# Reading an antibody interface on a DUF1905 protein

The starting design is an antibody Fv set against a DUF1905 domain-containing protein from Propionibacteriales. Its CDR-H3 lies against aromatic side chains, CDR-L3 meets a glycine-rich loop, and CDR-H1 hydrogen-bonds at one edge. All structures and outcomes here are computed, not measured, with binding changes reflecting how a model rates each variant's interface.

Target: MEDFSFTAELWQWEAQTTSSWFFVSLPADLADDLRMEAGPPRGFGSIRVEVVIGSSVWKTSVFPSDGTFVLPVKKPVRVKEGIDPGDTVEVSVRPIDD

Starting design: VH: QVQLQQSGAELVRPGTSVKISCKASGYTFTSHLMGWVKQRPGHGLEWIGDIEPSSGITNYNEKFKGKATLTADTSSSTAYMQLSSLTSEDSAVYFCATPGPMWSYWGQGTTLTVSS VL: DIQMTQSSSSFSVSLGDRTTITCKASEDAHDQVAWFQQKPGNAPRLLISGATNLETGVPSRFSGSGSGKDYTLSITSLQTEDVATYYCQQQDSYPLTFGGGTKLEIK

Predicted structure:
Amino acid sequence: MEDFSFTAELWQWEAQTTSSWFFVSLPADLADDLRMEAGPPRGFGSIRVEVVIGSSVWKTSVFPSDGTFVLPVKKPVRVKEGIDPGDTVEVSVRPIDD
Amino acid sequence: QVQLQQSGAELVRPGTSVKISCKASGYTFTSHLMGWVKQRPGHGLEWIGDIEPSSGITNYNEKFKGKATLTADTSSSTAYMQLSSLTSEDSAVYFCATPGPMWSYWGQGTTLTVSS
Amino acid sequence: DIQMTQSSSSFSVSLGDRTTITCKASEDAHDQVAWFQQKPGNAPRLLISGATNLETGVPSRFSGSGSGKDYTLSITSLQTEDVATYYCQQQDSYPLTFGGGTKLEIK
């Protein structure tokens, strides 16, 4: 399966003060390519991916949002890579069939 | 503050239809899917389906295809579920819920009573 | 379809005790499991997402664990406000499915 690389800003979901979710958004043109490479959607319309950010490699899902996908970036990755909301992050995703 | 406000309780006759609304506020309505869940005493929680508000794309539990129709109106930030051909099996509490993050926000529930 | 089985429909527990609730998936759920708490007359409340991630505002006495087909919700030092019904849900594959629920009661 093909790797999709992009840069994106890390942002925190601001559903008031209760949110602990942090995301990067895929560029819309890559989202279309990702849909074409992936199989049928999984729960919440998601696509399973392997992600690379810096030295971190892990498996997760990207979720439909605002006509594209969002990738959640969990705390262990944010701490290890030293990234915070507002930072521009280089990201690689590869669809997986697990 | 995120809020999902559902329409009020319904008492209806068998064979009719009902439309339940779920108005979202406190977040960008198009950012996440809106899901619907049925709860009946003794039957737990059942996922009915979800809708992507911007595109209108829906995913249905096969059990509810033909029973439930999901729509969304982005101009009013409101999701709708229509239930058709009602029977006593449809008497339940119905919830809307958004997956962002992962079903963190639920409507208060709408009680539907289908009475012969 | 992935079926979610909660082995116990109810537990009677003492205040301050530890309890665990288990949920078995019929297929690998890839850690895409949520736990919900529900009290009578209320909507479900998300406690745990992704099998292990405690949601903001949920007391730290709640924790989740597991992988593959086997998932567990743990409550340490049970409080009176923890009396509720608990549901697991797999979010990996459509149709999304819930466990049958486990009701916690006070002895």

Binder residues carry H: or L: for the heavy or light chain, each numbered sequentially; unprefixed residues are the target's. Target Phe44 sits among H:Leu33, H:Pro99, H:Met102, H:Trp103, L:Gln91, L:Tyr94 and L:Leu96. Each round is compared with the parent, the best design so far.

## CDR-H2, CDR-L3 and their neighbours

Round 1. H:Leu33 packs against Phe44 and Pro64, while H:Glu52 grazes Pro64 and Gly67. What does H:L33M/H:E52Y do?

Result: The pair is predicted to be harmless, and the parent stays. H:Tyr52 meets Pro64 and Ser65 and bonds to Asp66's backbone, but H:Met33 leaves Pro64 and H:Thr30 loses its bonds to Asp66. Gains and losses may cancel.

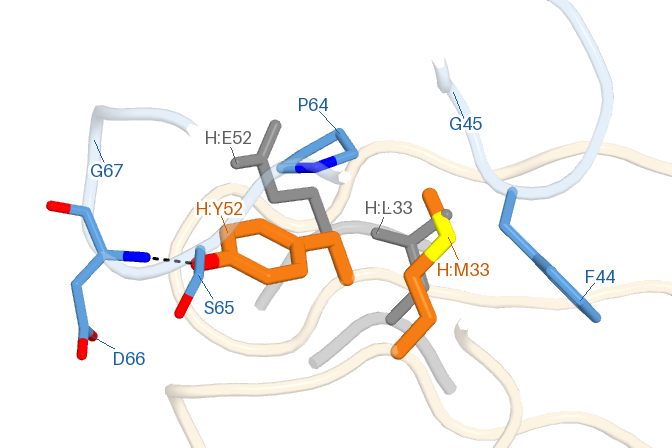
H:L33M/H:E52Y near Phe44, Pro64 and Asp66, with old side chains gray, new ones orange and target residues blue. Dashes in these pictures mark polar contacts in a single prediction; some don't hold up in repeat predictions, and the text doesn't count them.

Round 2. H:Glu52 makes little contact, whereas L:Asp92 in CDR-L3 forms a salt bridge with Arg42. How does H:E52G/L:D92Q fare?

Result: It is predicted to diminish binding. H:Gly52 has no steady contact. L:Gln92 keeps the backbone bond to Gly43 but merely rests against Arg42, so the missing charge is a plausible cause.

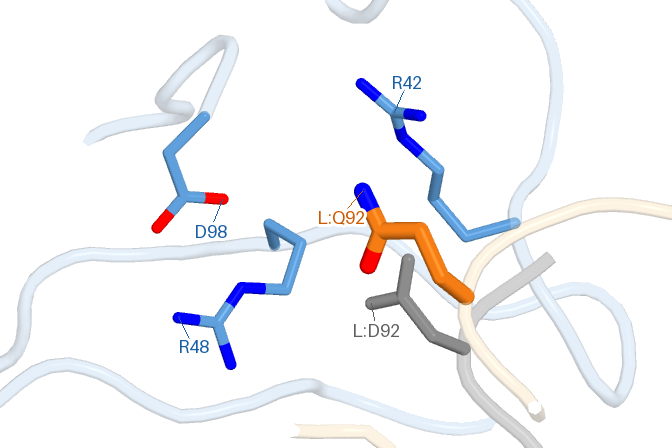
L:D92Q with Arg42, Arg48 and Asp98.

Round 3. H:Ser54 in CDR-H2 only brushes Gly67, as H:Gly100 in CDR-H3 does Trp13. What follows from H:S54Y/H:G100I?

Result: The predicted effect is positive, making this the parent. H:Tyr54 lies against Asp66 and Gly67, and H:Ile100 against Trp13. Both probably bury surface that the small residues left open, though their shares cannot be separated.

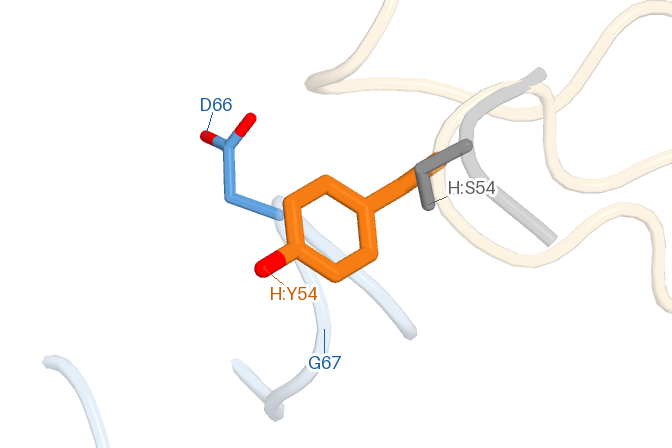
H:S54Y beside Asp66 and Gly67.

Round 4. H:Tyr54 covers Asp66 and Gly67. L:Tyr94 runs along Pro41 through Gly45, hydrogen-bonding to the backbone of Phe44 and Gly45. What about H:Y54N/L:Y94L?

Result: Affinity is expected to fall. H:Asn54 loses steady contact and L:Leu94 touches only Arg42. Either loss of an aromatic ring could be responsible.

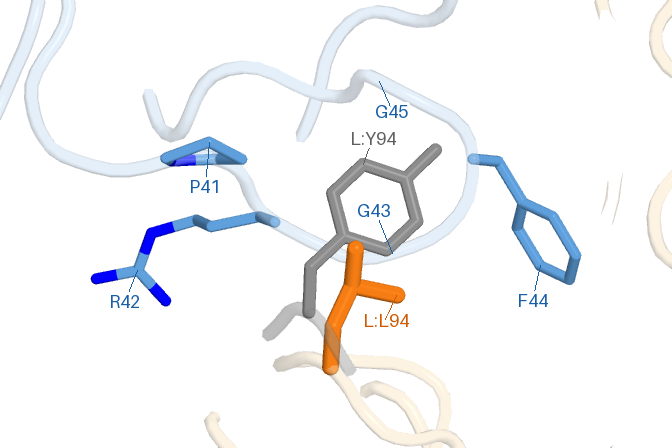
L:Y94L along the Pro41 to Gly45 loop.

Round 5. H:Thr30 in CDR-H1 hydrogen-bonds to Asp66, and L:Tyr94 to the loop's backbone. H:T30S/L:Y94F removes a methyl group and a hydroxyl. Does that matter?

Result: It is predicted to be very harmful. The model cannot place this binder reliably, so there are no contacts to interpret, although phenylalanine cannot make tyrosine's hydroxyl bonds.

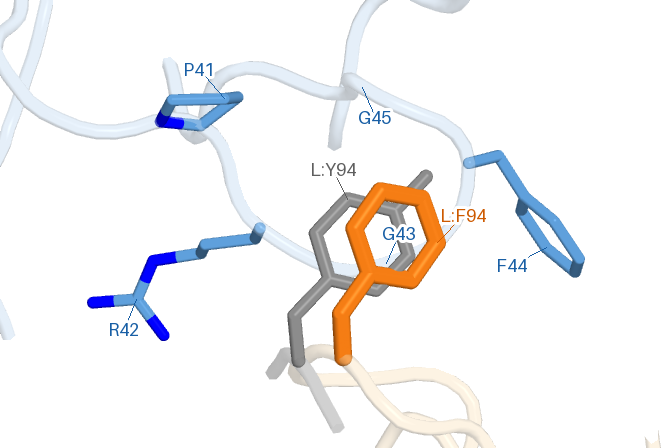
L:Y94F with target residues Pro41 to Gly45.

## CDR-H3 and the light-chain rim

Round 6. H:Trp103 rests against Phe44, while L:Asn53 in CDR-L2 has no steady partner. What comes of H:W103F/L:N53D?

Result: This pair is predicted to boost binding and becomes the parent. H:Phe103 keeps the Phe44 contact, and L:Asp53 forms a salt bridge with Lys74. The new charge pair is an attractive explanation, but the smaller ring may also fit better.

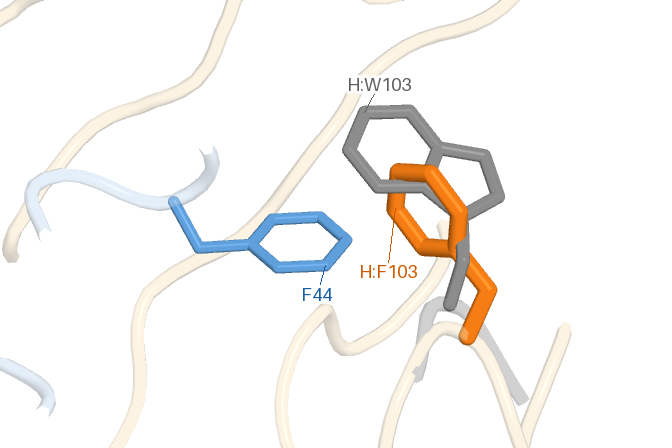
H:W103F next to Phe44.

Round 7. H:Met102 contacts Phe44 and Phe63, and L:Gln32 in CDR-L1 grazes Arg48. How does H:M102V/L:Q32R compare?

Result: It is expected to enhance affinity and is carried forward as the parent. H:Val102 meets Trp21, H:Ile100 gains a backbone hydrogen bond to Trp21, and H:Pro101 reaches Phe63. CDR-H3 may have settled more snugly. L:Arg32 only skims Ser61, leaving its role unclear.

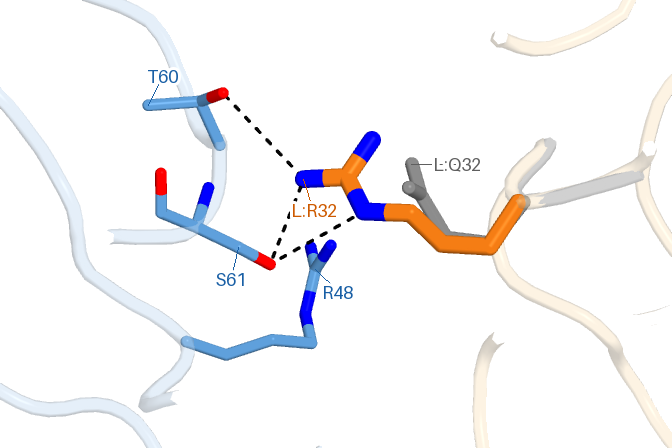
L:Q32R near Arg48, Thr60 and Ser61.

Round 8. H:Pro101 sits against Trp21 and Phe63. L:His30 contacts Arg48 and Asp98 and bonds to Asp98's backbone. What happens with H:P101L/L:H30D?

Result: Predicted binding drops sharply. H:Leu101 adds Phe23 and Pro72 and L:Asp30 pairs with Arg48, yet the Asp98 contacts and the bond from H:Ile100 to Trp21 vanish. The new contacts apparently cannot make up for these.

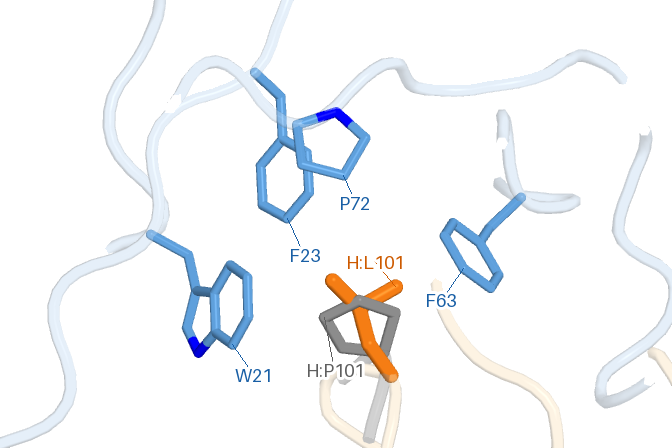
H:P101L among Trp21, Phe23, Phe63 and Pro72.

Round 9. With H:Pro101 against Trp21 and Phe63, and L:Leu96 against Phe44, what does H:P101L/L:L96N bring?

Result: The predicted effect is negative. Leucine again reaches further, and H:Ile100 again loses its Trp21 bond, suggesting that proline shapes the loop. L:Asn96 still touches Phe44, but a polar amide may suit that ring poorly.

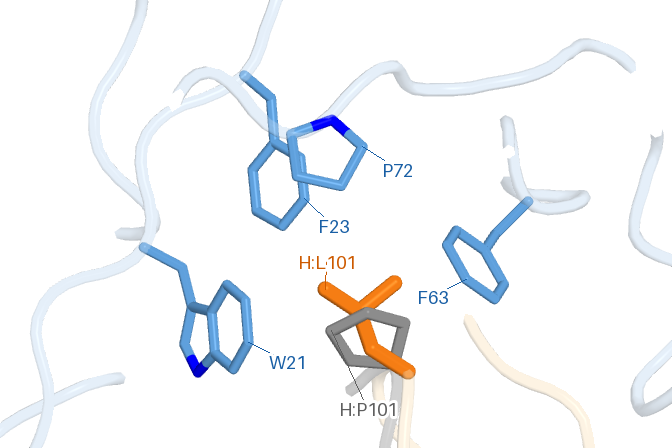
H:P101L with Trp21, Phe23, Phe63 and Pro72.

Round 10. H:Ile100 contacts Trp13 and bonds to Trp21, while L:Gly50 in CDR-L2 has no steady contact. Does H:I100V/L:G50I change things?

Result: Predicted binding is about the same, so the parent stays. H:Val100 preserves both interactions, and L:Ile50 hardly reaches Lys74. Either branched hydrophobic residue seems adequate at H:100.

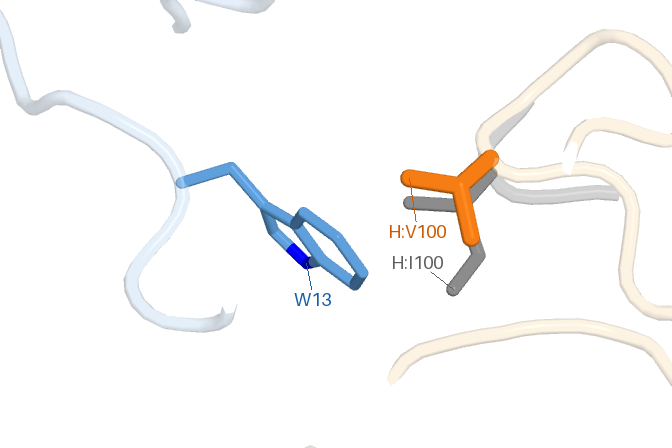
H:I100V beside Trp13.

Round 11. L:His30 engages Arg48 and Asp98, and L:Glu55 brushes Trp21. What is the effect of L:H30D/L:E55V?

Result: It is expected to reduce affinity greatly. L:Val55 has no steady contact, and H:Ile100 loses its Trp21 bond even with proline in place. L:Asp30 again gains an Arg48 salt bridge but leaves Asp98. Two large drops cast suspicion on this aspartate, which Asp98 may repel.

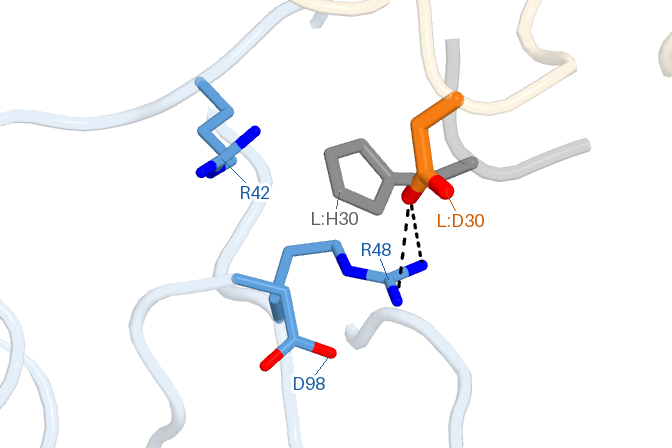
L:H30D near Arg42, Arg48 and Asp98.

## Around Asp66 and Phe44

Round 12. H:Thr30 bonds to Asp66, whereas H:Asn59 in CDR-H2 has no steady partner. How does H:T30S/H:N59L do?

Result: The pair is predicted to be harmful. Neither new residue holds a contact, and nearby H:Ser31, H:His32 and H:Leu33 lose interactions with Ser65, Trp13 and Pro64, respectively. Threonine's methyl may help position CDR-H1.

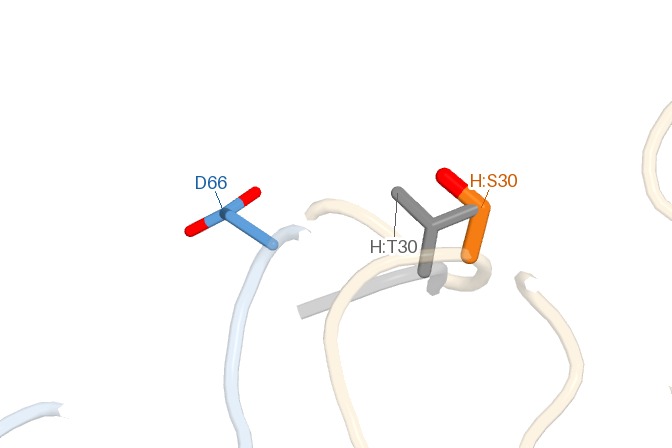
H:T30S beside Asp66.

Round 13. H:Tyr54 covers Asp66 and Gly67, and L:Tyr94 lines Arg42 through Gly45. What does H:Y54F/L:Y94K do?

Result: It is predicted to diminish binding. H:Phe54 retains its packing, but L:Lys94 only skims Pro41 and Arg42, and H:Thr30 loses its Asp66 bond. A flexible, positive side chain is probably a poor replacement for the ring beside Arg42.

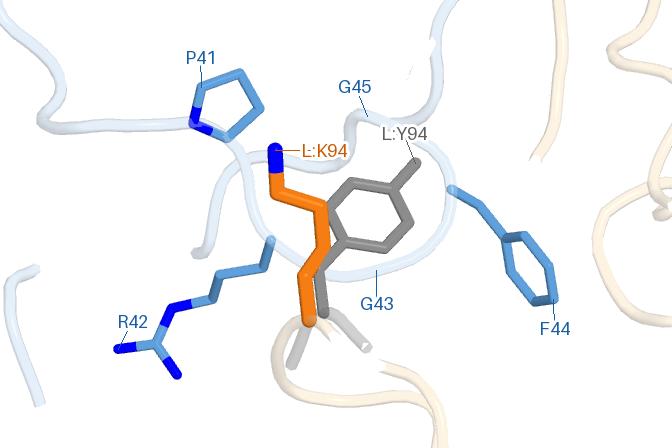
L:Y94K along Pro41 to Gly45.

Round 14. H:Phe103 contacts Phe44, and L:His30 contacts Arg48 and Asp98. What follows from H:F103R/L:H30T?

Result: Expected affinity declines. H:Arg103 leaves Phe44 for Trp13, L:Thr30 just grazes Arg42, and the salt bridge from L:Asp53 to Lys74 breaks. Losing several anchors likely explains the decline.

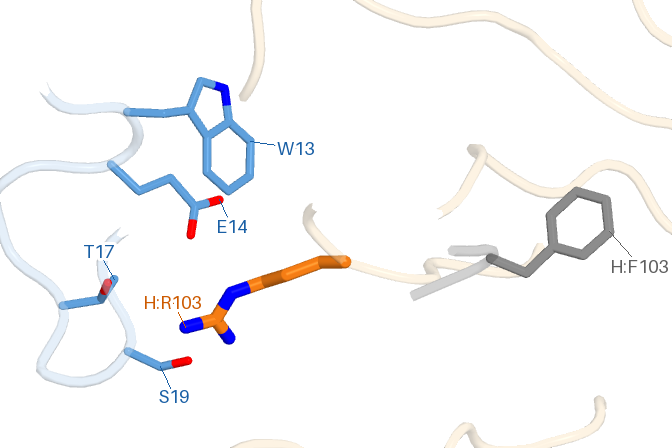
H:F103R near Trp13, Glu14, Thr17 and Ser19, with the old binder laid onto the new pose.

Round 15. H:Ser31 hydrogen-bonds to Asp66 and, through its backbone, to Ser65. L:Tyr94 bonds to the backbone of Phe44 and Gly45. How does H:S31R/L:Y94F fare?

Result: The predicted effect is strongly negative. H:Arg31 keeps the Ser65 bond but only packs against Asp66. L:Phe94 touches Gly43 and Phe44 without either hydrogen bond. Both designs containing L:Y94F fall steeply, which points to the hydroxyl, though neither tests it alone.

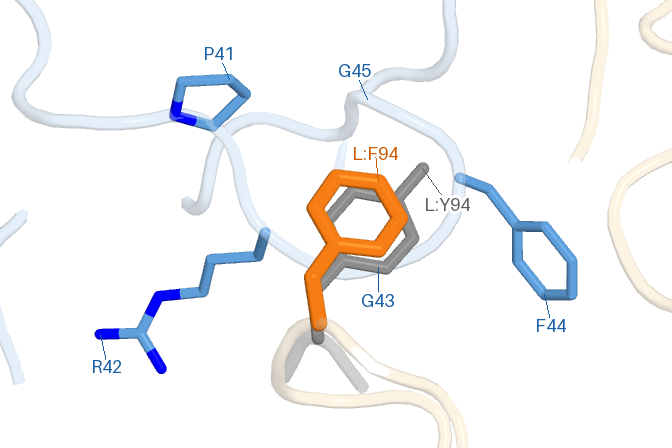
L:Y94F against the Pro41 to Gly45 loop.

## What this target wants

The best design comes from round 7 and carries H:S54Y/H:G100I/H:M102V/H:W103F/L:Q32R/L:N53D. It is predicted to bind far better than the start, with a confidently modelled interface.

Final design: VH: QVQLQQSGAELVRPGTSVKISCKASGYTFTSHLMGWVKQRPGHGLEWIGDIEPYSGITNYNEKFKGKATLTADTSSSTAYMQLSSLTSEDSAVYFCATPIPVFSYWGQGTTLTVSS VL: DIQMTQSSSSFSVSLGDRTTITCKASEDAHDRVAWFQQKPGNAPRLLISGATDLETGVPSRFSGSGSGKDYTLSITSLQTEDVATYYCQQQDSYPLTFGGGTKLEIK

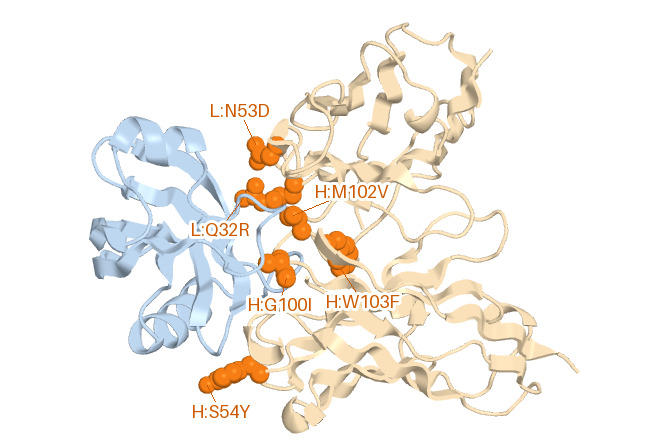
The final complex, with the target pale blue, the binder pale orange and side chains that differ from the start as orange spheres.

Because substitutions came in pairs, preferences at single positions are inferences. The predictions favor a hydrophobic CDR-H3 against Trp13, Trp21, Phe44 and Phe63: isoleucine or valine at H:100, proline at H:101, valine at H:102 and phenylalanine at H:103, with L:Leu96 helping to enclose Phe44.

Around that core, they favor L:Tyr94 bonding to the Phe44 and Gly45 backbone, aspartates at L:92 and L:53 facing Arg42 and Lys74, and L:His30 beside Asp98. Near Asp66, they favor H:Thr30 and H:Ser31 for hydrogen bonds and an aromatic ring at H:54.

They argue against replacing L:Tyr94, even with phenylalanine, against aspartate at L:30 or leucine at H:101, and against polar or charged replacements for the hydrophobic residues around Phe44.